# Nanobody substitutions against a (2Fe-2S) ferredoxin domain

The target is a (2Fe-2S) ferredoxin domain-containing protein from Rhodospirillales.

Target sequence: MPEDPPPFFDHHVFVCTNKGGCADEGSKKLAKHMKSQAKAMGLKRVRVNTTGCMGRCKFGPVFAVYPEGVWYSPQDRDDVEEILATHLRDGGRVERLMLPGRKR

Starting nanobody, numbered sequentially rather than by an antibody scheme: EVQLVESGGGLVQAGGSLRLSCVASGIILEDYIMAWYRQPPGNERDWVATIVEDLPTYADSVKGRFTVSRDNAKNTLYLQMNSLEPEDTATYYCWDRKNKIWGQGTLVTVSS

Structure prediction before any mutation:
Amino acid sequence: MPEDPPPFFDHHVFVCTNKGGCADEGSKKLAKHMKSQAKAMGLKRVRVNTTGCMGRCKFGPVFAVYPEGVWYSPQDRDDVEEILATHLRDGGRVERLMLPGRKR
Amino acid sequence: EVQLVESGGGLVQAGGSLRLSCVASGIILEDYIMAWYRQPPGNERDWVATIVEDLPTYADSVKGRFTVSRDNAKNTLYLQMNSLEPEDTATYYCWDRKNKIWGQGTLVTVSS
């Protein structure tokens, strides 16, 4: 297996805020909510950043979590809170919200 | 104006199979994230499966037994249910995640 250096964060969340796509679906507000709730929950080494288009705006809002490479489409604040608790805090997954990639 | 109509439910013996259909109008199914949920009697709705484009994801309880597909020409979403168990008894709903539109549901009863 390749030996990558350890990441700066345990979970780095990228949120698409492309105008005419994910931004129109409220992704900016959901990103702000995730930032606020992560801090309130005391989550260490979690970073939330907004981005331009990441190529899945059709299915927005789009939240991509790295280094795991898990992409989600949360629709409201409750969905964001579930991702925070189940994935970022507890190491699980919110399977119902996943955006799967193509398998090889 | 978006409507989802489920069908194909019924009474089936344990170990049997059913195929549920969800016919959509007012949307083009291929362009949307679609899902199946089920509501067992006296319980909340549970997620069953999601399909994004041609890529399905399943709840652990149905993996290997249920298959989601869609026929874009007929604008229809399917749920093929095999190896049915009494615990699968529920009203099954299709769901348009983005527009938050439910169908009216189709009842599946699995007898032991």
């Amino acid at each position: 297996m390749p030996e990558d250096p350890p990441p700066f964060f345990d979970h780095h969340v990228f949120v698409c805020t492309n105008k005419g796509g994910c931004a129109d679906e409220g992704s900016k507000k959901l990103a702000k909510h995730m930032k606020s709730q992560a801090k309130a929950m005391g989550l260490k080494r979690v970073r939330v950043n907004t981005t331009g288009c990441m190529g899945r705006c059709k299915f927005g809002p789009v939240f991509a979590v790295y280094p795991e490479g898990v992409w989600y489409s949360p629709q409201d604040r409750d969905d964001v809170e579930e991702i925070l608790a189940t994935h970022l805090r507890d190491g699980g997954r919110v399977e119902r919200l996943m955006l799967p990639g193509r398998k090889r | 104006e978006v409507q989802l109509v489920e069908s194909g439910g019924g009474l089936v013996q344990a170990g049997g199979s059913l195929r549920l259909s969800c016919v959509a109008s007012g949307i083009i199914l291929e362009d949307y994230i679609m899902a199946w949920y089920r509501q067992p009697p006296g319980n909340e709705r549970d997620w069953v499966a999601t399909i994004v484009e041609d890529l399905p994801t399943y709840a652990d309880s149905v993996k290997g037994r249920f298959t989601v597909s869609r026929d874009n020409a007929k604008n229809t979403l399917y749920l093929q249910m095999n190896s049915l168990e009494p615990e699968d008894t529920a009203t099954y709903y299709c769901w348009d995640r983005k527009n938050k539109i439910w169908g009216q549901g189709t009842l599946v009863t699995v007898s032991s």

All structures here, and all verdicts on whether binding rises, falls or holds, are computed rather than measured.

## CDR3 and CDR2 against the target's loops

The starting design is the first reference, and the first mutant carries R97S and K98E in CDR3. Binder Arg97 rests against target Gln75 and hydrogen-bonds to the backbone of target Arg96, while binder Lys98 grazes target Glu25 and Lys58. Predicted binding is much weaker, and the complex cannot be modelled reliably. Serine may be too short to replace the arginine, though the charge reversal next door could also be responsible.

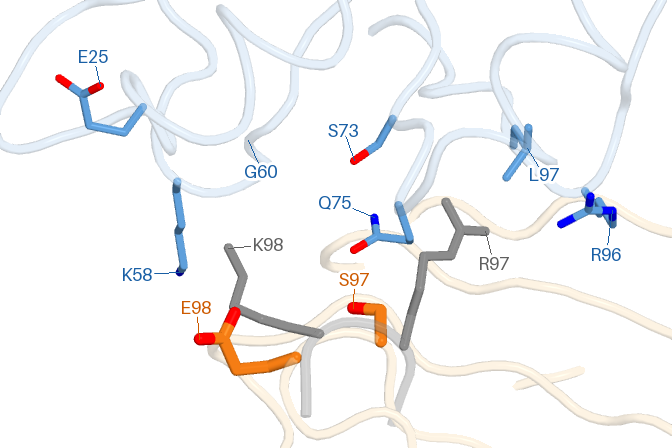
R97S and K98E near target Lys58, Gln75 and Arg96, with old side chains in gray, new ones in orange and target residues in blue. Only one of the repeated predictions is pictured each time, with dashes for its possible hydrogen bonds; the text counts only contacts that most of the models share.

D54P replaces a CDR2 aspartate that forms a salt bridge with target Arg102. This substitution alone brings a large predicted loss, with no dependable binding geometry. Proline removes the charge, but it also restricts the backbone and lacks an amide hydrogen, so it may distort the loop.

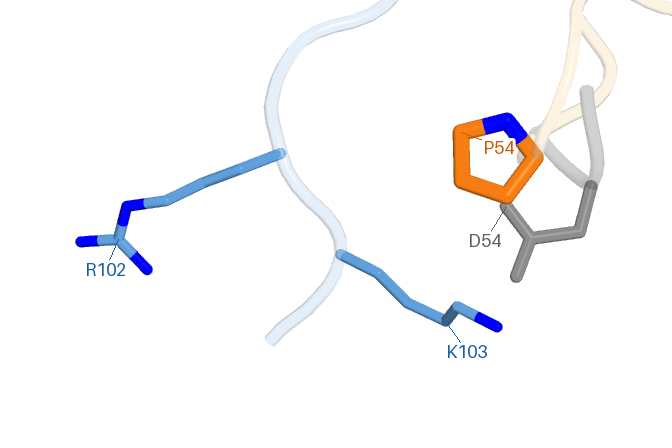
D54P beside target Arg102 and Lys103.

The next mutant combines I33T, V52Y, L55Y and R97T. Binder Ile33 and Val52 both contact target Phe59, and Val52 also meets target Pro100. Binder Leu55 lies along target Pro100 to Arg102, and binder Arg97 reaches target Gln75 and Arg96. Predicted binding is weaker, and the nanobody's placement is uncertain. The tyrosines may crowd the interface, or the threonines may leave gaps.

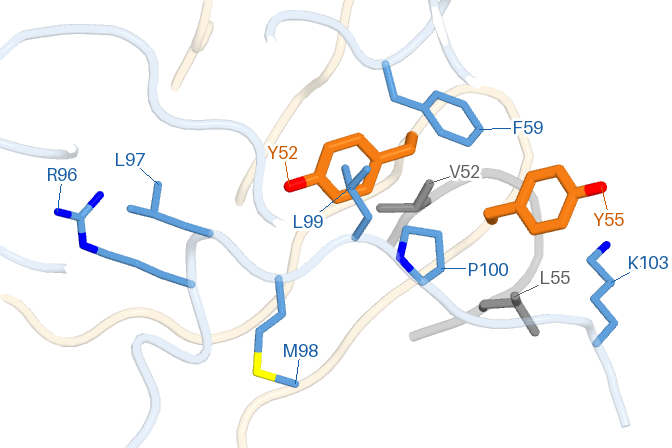
V52Y and L55Y around target Phe59, Leu99 and Pro100.

## The surface around target Arg96 and Pro100

L55F changes only the binder leucine lying along target Pro100, Gly101 and Arg102. Predicted binding is stronger, and this mutant becomes the reference. Phe55 concentrates its contact on target Pro100. Binder Glu53 gains a salt bridge with target Arg56, and binder Thr57 a hydrogen bond to the backbone of target Glu95, while binder Asp54 loses its bridge to target Arg102. The larger hydrophobic side chain may seat all of CDR2 more favorably.

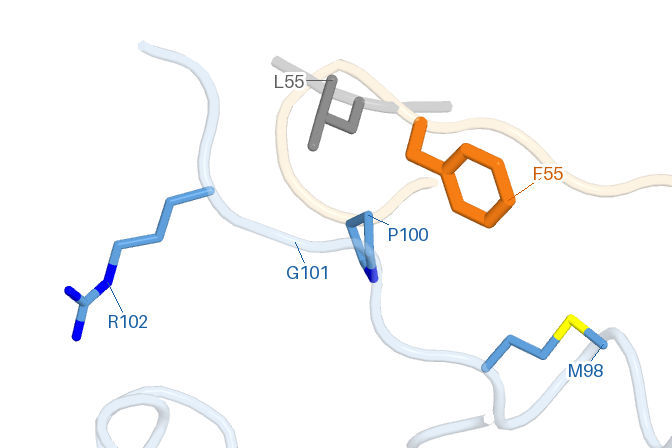
L55F beside target Met98, Pro100 and Arg102.

D31S, T50R, V52N and D54Q come together. In the new reference, binder Asp31 and Asp54 form salt bridges with target Lys58 and Lys103, respectively. Binder Thr50 brushes target Arg96, and binder Val52 sits among target Phe59, Leu99 and Pro100. The predicted loss is large, and no trustworthy complex emerges. Plausible causes include a polar amide in a hydrophobic patch, an arginine facing another arginine, and the removal of negative charge.

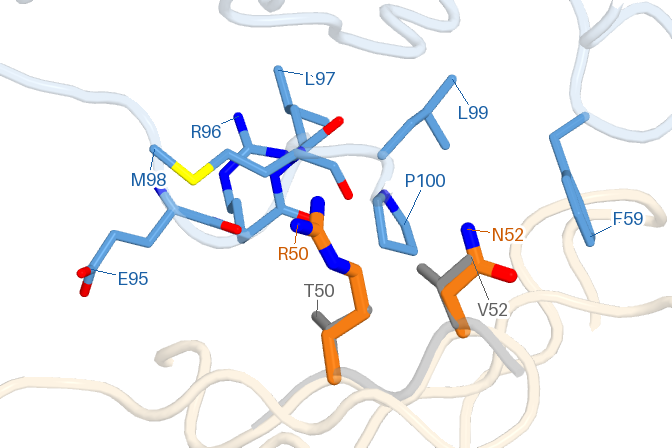
V52N and T50R near target Phe59, Arg96 and Pro100, with the mutant laid onto the earlier design's pose.

T50Q lengthens the binder threonine that lies just within reach of target Arg96. Binding is predicted to weaken. Yet Gln50 presses against that arginine and hydrogen-bonds to the backbone of target Met98, so the contacts do not explain the result. The longer side chain may carry a cost in strain or desolvation.

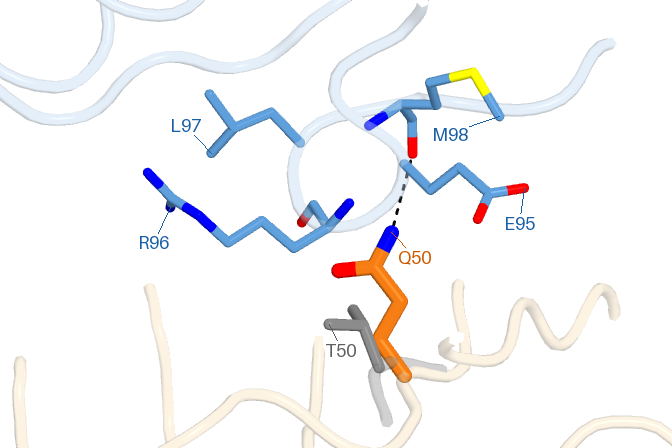
T50Q next to target Arg96 and Met98.

Another mutant carries D31G, E53D, Y58F and R97N. Binder Asp31 pairs with target Lys58, binder Glu53 pairs with target Arg56 and contacts target Phe59, and binder Tyr58 skims target Glu95. Binder Arg97 now hydrogen-bonds to the backbones of target Ser73 and Arg96 and touches target Gln75 and Leu97. Predicted binding is far weaker, with no settled pose. Shorter side chains at binder positions 53 and 97 may fail to reach their partners, but neither is tested separately.

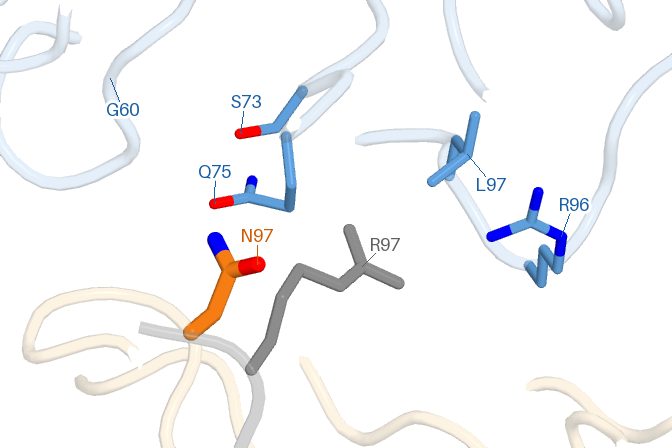
R97N near target Ser73, Gln75 and Arg96.

## CDR1 and CDR3 near target Phe59 and Gln75

I33M and R97H alter the binder isoleucine on target Phe59 and the binder arginine spanning target Ser73, Gln75, Arg96 and Leu97. The pair gives a predicted gain and is carried forward as the reference. Met33 contacts target Leu97 and Leu99 instead of Phe59. His97 keeps the Ser73 backbone hydrogen bond and the Gln75 contact but lets the others go. Flexible methionine may fill hydrophobic space that the compact histidine leaves open, although the credit cannot be divided.

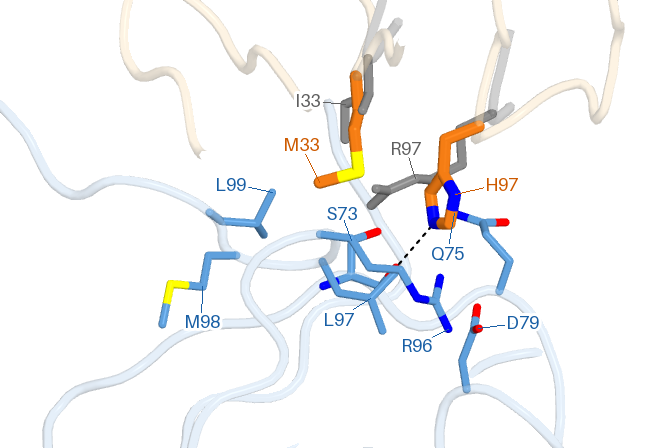
R97H and I33M among target Ser73, Gln75, Leu97 and Leu99.

K100R exchanges a CDR3 lysine that makes only glancing contact with target Gln75. Predicted binding is essentially unchanged, so the reference stays. Arg100 forms a salt bridge with target Asp76, while binder Met33 loses contact with target Leu99. These effects may cancel, or the bridge may be worth little in competition with water.

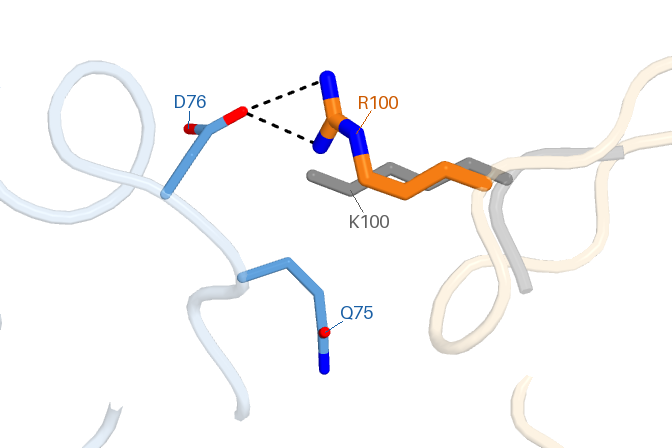
K100R beside target Gln75 and Asp76.

D31E, E53R, D54T and F55L are applied together. Binder Asp31 pairs with target Lys58, and binder Glu53 pairs with target Arg56 while touching target Phe59. Binder Asp54 is only marginally in contact with target Lys103, and binder Phe55 rests on target Pro100. A large predicted loss follows, and the docking is unreliable. Repulsion between the new Arg53 and target Arg56 is a likely contributor, as is undoing the earlier L55F gain.

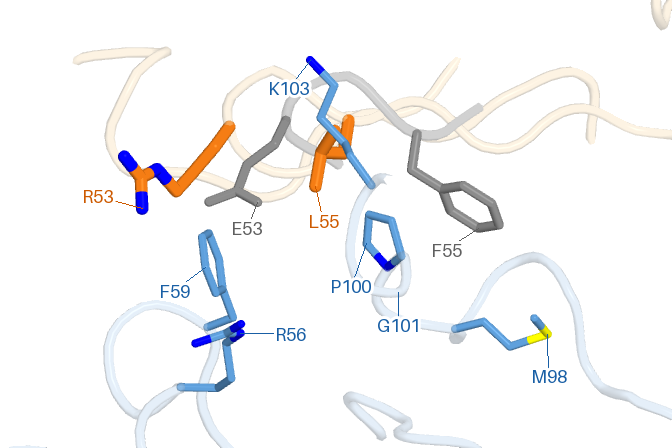
F55L and E53R near target Arg56, Phe59 and Pro100.

The next mutant has Y32S, P56T, K98I and K100R. Binder Tyr32 grazes target Phe59, and binder Pro56 has no consistent partner. Binder Lys98 brushes target Lys58 and Gln75, and binder Lys100 brushes that same glutamine. Predicted binding is stronger, and all four substitutions enter the reference.

Ile98 now lies against target Phe59, and Arg100 bridges to target Asp76, while Ser32 and Thr56 remain peripheral. Binder Glu53 picks up target Pro100, contact with target Leu99 passes from binder Val52 to Phe55, and binder Thr50 loses side-chain packing with target Arg96. Since K100R was neutral alone, a reasonable but untested inference is that Ile98 helps by covering the aromatic ring and removing a positive charge near target Lys58.

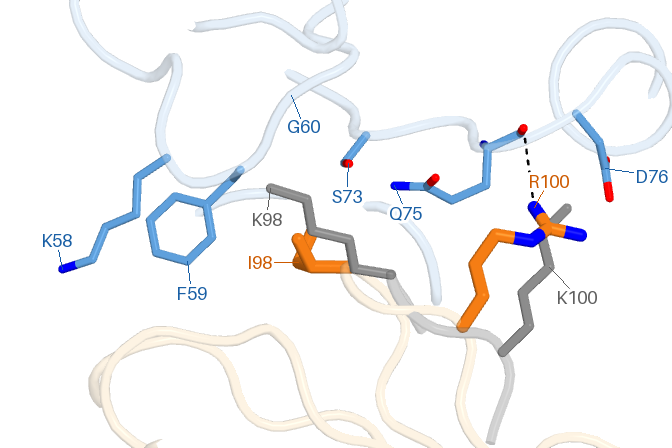
K98I and K100R near target Lys58, Phe59, Gln75 and Asp76.

M33R, H97N, I98K and R100K follow. Binder Met33 touches target Leu97 and Leu99, and binder His97 engages target Ser73 and Gln75. Binder Ile98 covers target Phe59, and binder Arg100 pairs with target Asp76. The predicted loss is large. Arg33 hydrogen-bonds to the backbones of target Ser73 and Arg96, and Asn97 and Lys100 hydrogen-bond to target Gln75. Lys98 finds no lasting partner, and binder Glu53 slips off target Pro100. The new polar bonds apparently cannot make up for the hydrophobic contacts given away.

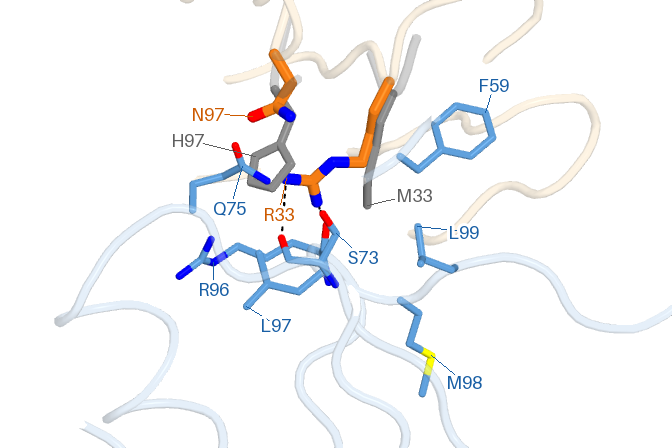
M33R and H97N around target Ser73, Gln75, Arg96 and Leu97.

## Target Met98 to Lys103 and the Lys58 edge

D54E and F55M change neighbors in CDR2. In this reference, binder Asp54 forms a salt bridge with target Lys103, and binder Phe55 spreads over target Met98, Leu99 and Pro100. Predicted binding holds about level, and the reference is kept. Met55 covers the same stretch, suggesting that an aromatic ring is not required, while Glu54 only skims the lysine. Binder Thr50 loses a hydrogen bond to the backbone of target Arg96, and binder Asp60 is no longer close to the like charge of target Glu95.

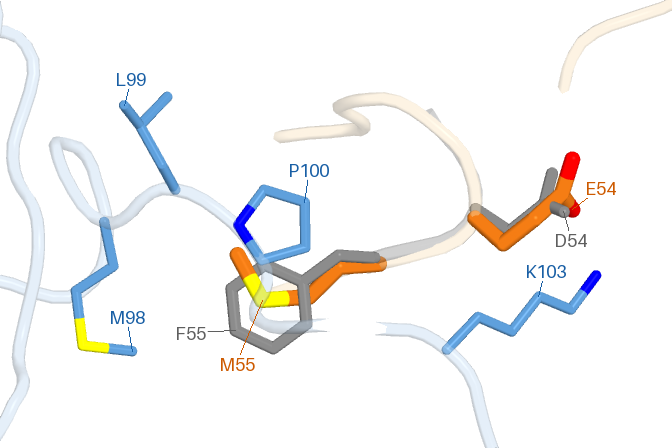
F55M and D54E along target Met98, Leu99, Pro100 and Lys103.

D54E is then tried alone, lengthening the binder aspartate paired with target Lys103. There is no appreciable predicted gain or loss, and it is not adopted. Glu54 again lacks the salt bridge, which therefore seems dispensable. This suggests that the earlier D54P loss owed more to backbone restriction than to a missing ion pair.

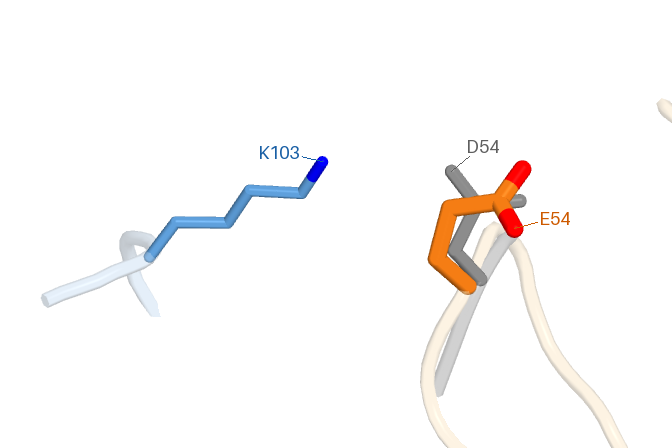
D54E beside target Lys103.

D31E lengthens the CDR1 aspartate that leans on target Lys58 and forms a salt bridge with it. Predicted binding stays about the same, as does the reference. Glu31 makes only light contact with target Lys58 and Phe59. This bridge also appears to add little, though the substitution does preserve the nearby negative charge.

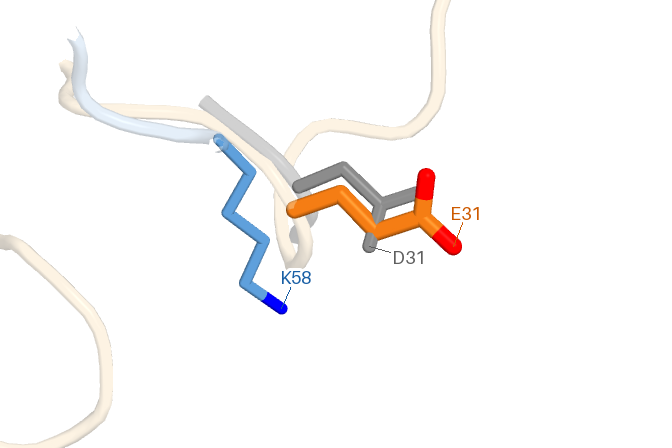
D31E beside target Lys58.

V52T, E53Q, T57A and I98L are combined. Binder Val52 and Glu53 both contact target Phe59 and Pro100, and Glu53 also pairs with target Arg56. Binder Thr57 lies against target Glu95 and hydrogen-bonds to its backbone, while binder Ile98 meets target Phe59. Predicted binding is much weaker, and the model yields no convincing arrangement. Each substitution looks mild, but together they add polarity at a hydrophobic patch, remove a charge and reshape side chains that may fit closely.

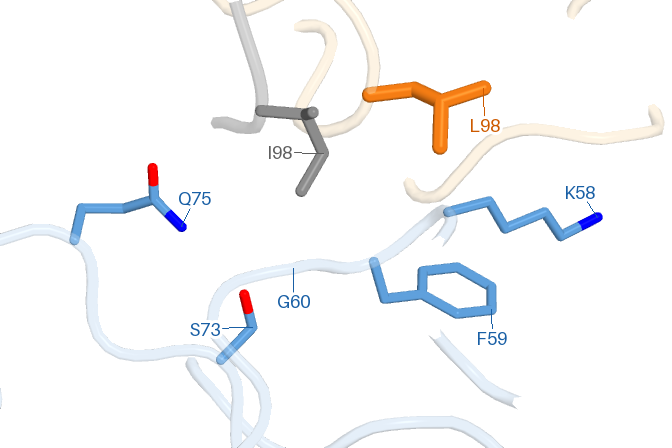
I98L near target Lys58, Phe59 and Gln75.

F55M alone replaces the binder phenylalanine covering target Met98, Leu99 and Pro100. Predicted binding is comparable, so the reference stands. Met55 now lies along target Pro100, Gly101 and Arg102. Binder Arg100 gains contact with target Gln75, and binder Thr50 loses its hydrogen bond to the backbone of target Arg96. Methionine's length and flexibility may let it stand in for phenylalanine, with Pro100 as the constant partner.

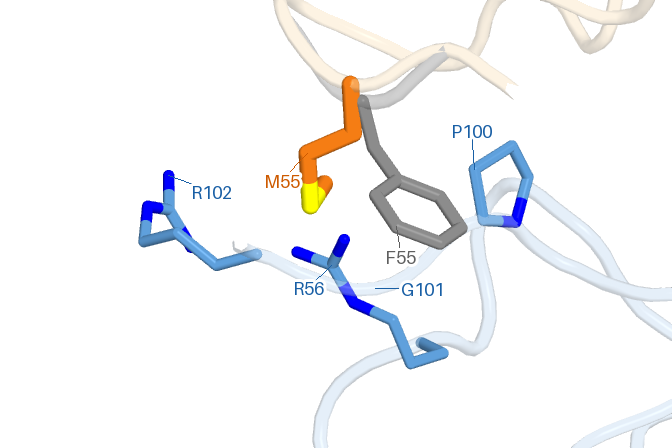
F55M near target Pro100, Gly101 and Arg102, with the old binder laid onto the new pose.

## The whole interface

The best design overall carries Y32S, I33M, L55F, P56T, R97H, K98I and K100R. Its predicted binding is far stronger than that of the start, and its interface is modelled with confidence.

Final nanobody: EVQLVESGGGLVQAGGSLRLSCVASGIILEDSMMAWYRQPPGNERDWVATIVEDFTTYADSVKGRFTVSRDNAKNTLYLQMNSLEPEDTATYYCWDHINRIWGQGTLVTVSS

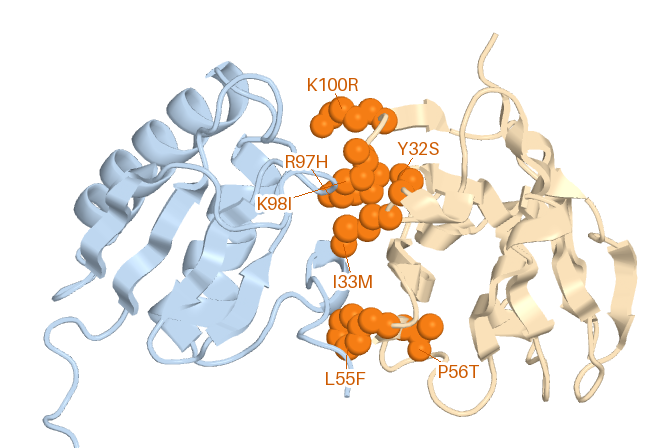
The final complex, with the target in pale blue, the binder in pale orange and side chains that differ from the start as orange spheres.

The predictions favor hydrophobic coverage of target Phe59, Leu97, Leu99 and Pro100. On the binder, that means methionine at 33, valine at 52, phenylalanine or methionine at 55, and isoleucine at 98. Only position 55 has its preference established by single substitutions.

Around this patch, the favored design uses binder Glu53 against target Arg56, His97 against target Ser73 and Gln75, and Thr50 and Thr57 against the backbones of target Arg96 and Glu95. Binder Trp47 contacts those last two residues, and binder Lys63 pairs with target Glu95, but neither framework position is tested. Salt bridges from binder positions 31, 54 and 100 appear less important, since breaking or making one individually leaves predicted binding about level.

The predictions argue against proline at binder position 54 and glutamine at 50. Less directly, because the evidence comes from combined substitutions, they disfavor polar or charged replacements at 33, 52 and 98, small polar residues at 97, and replacing Glu53. Extra hydrogen bonds alone do not ensure a predicted gain on this surface.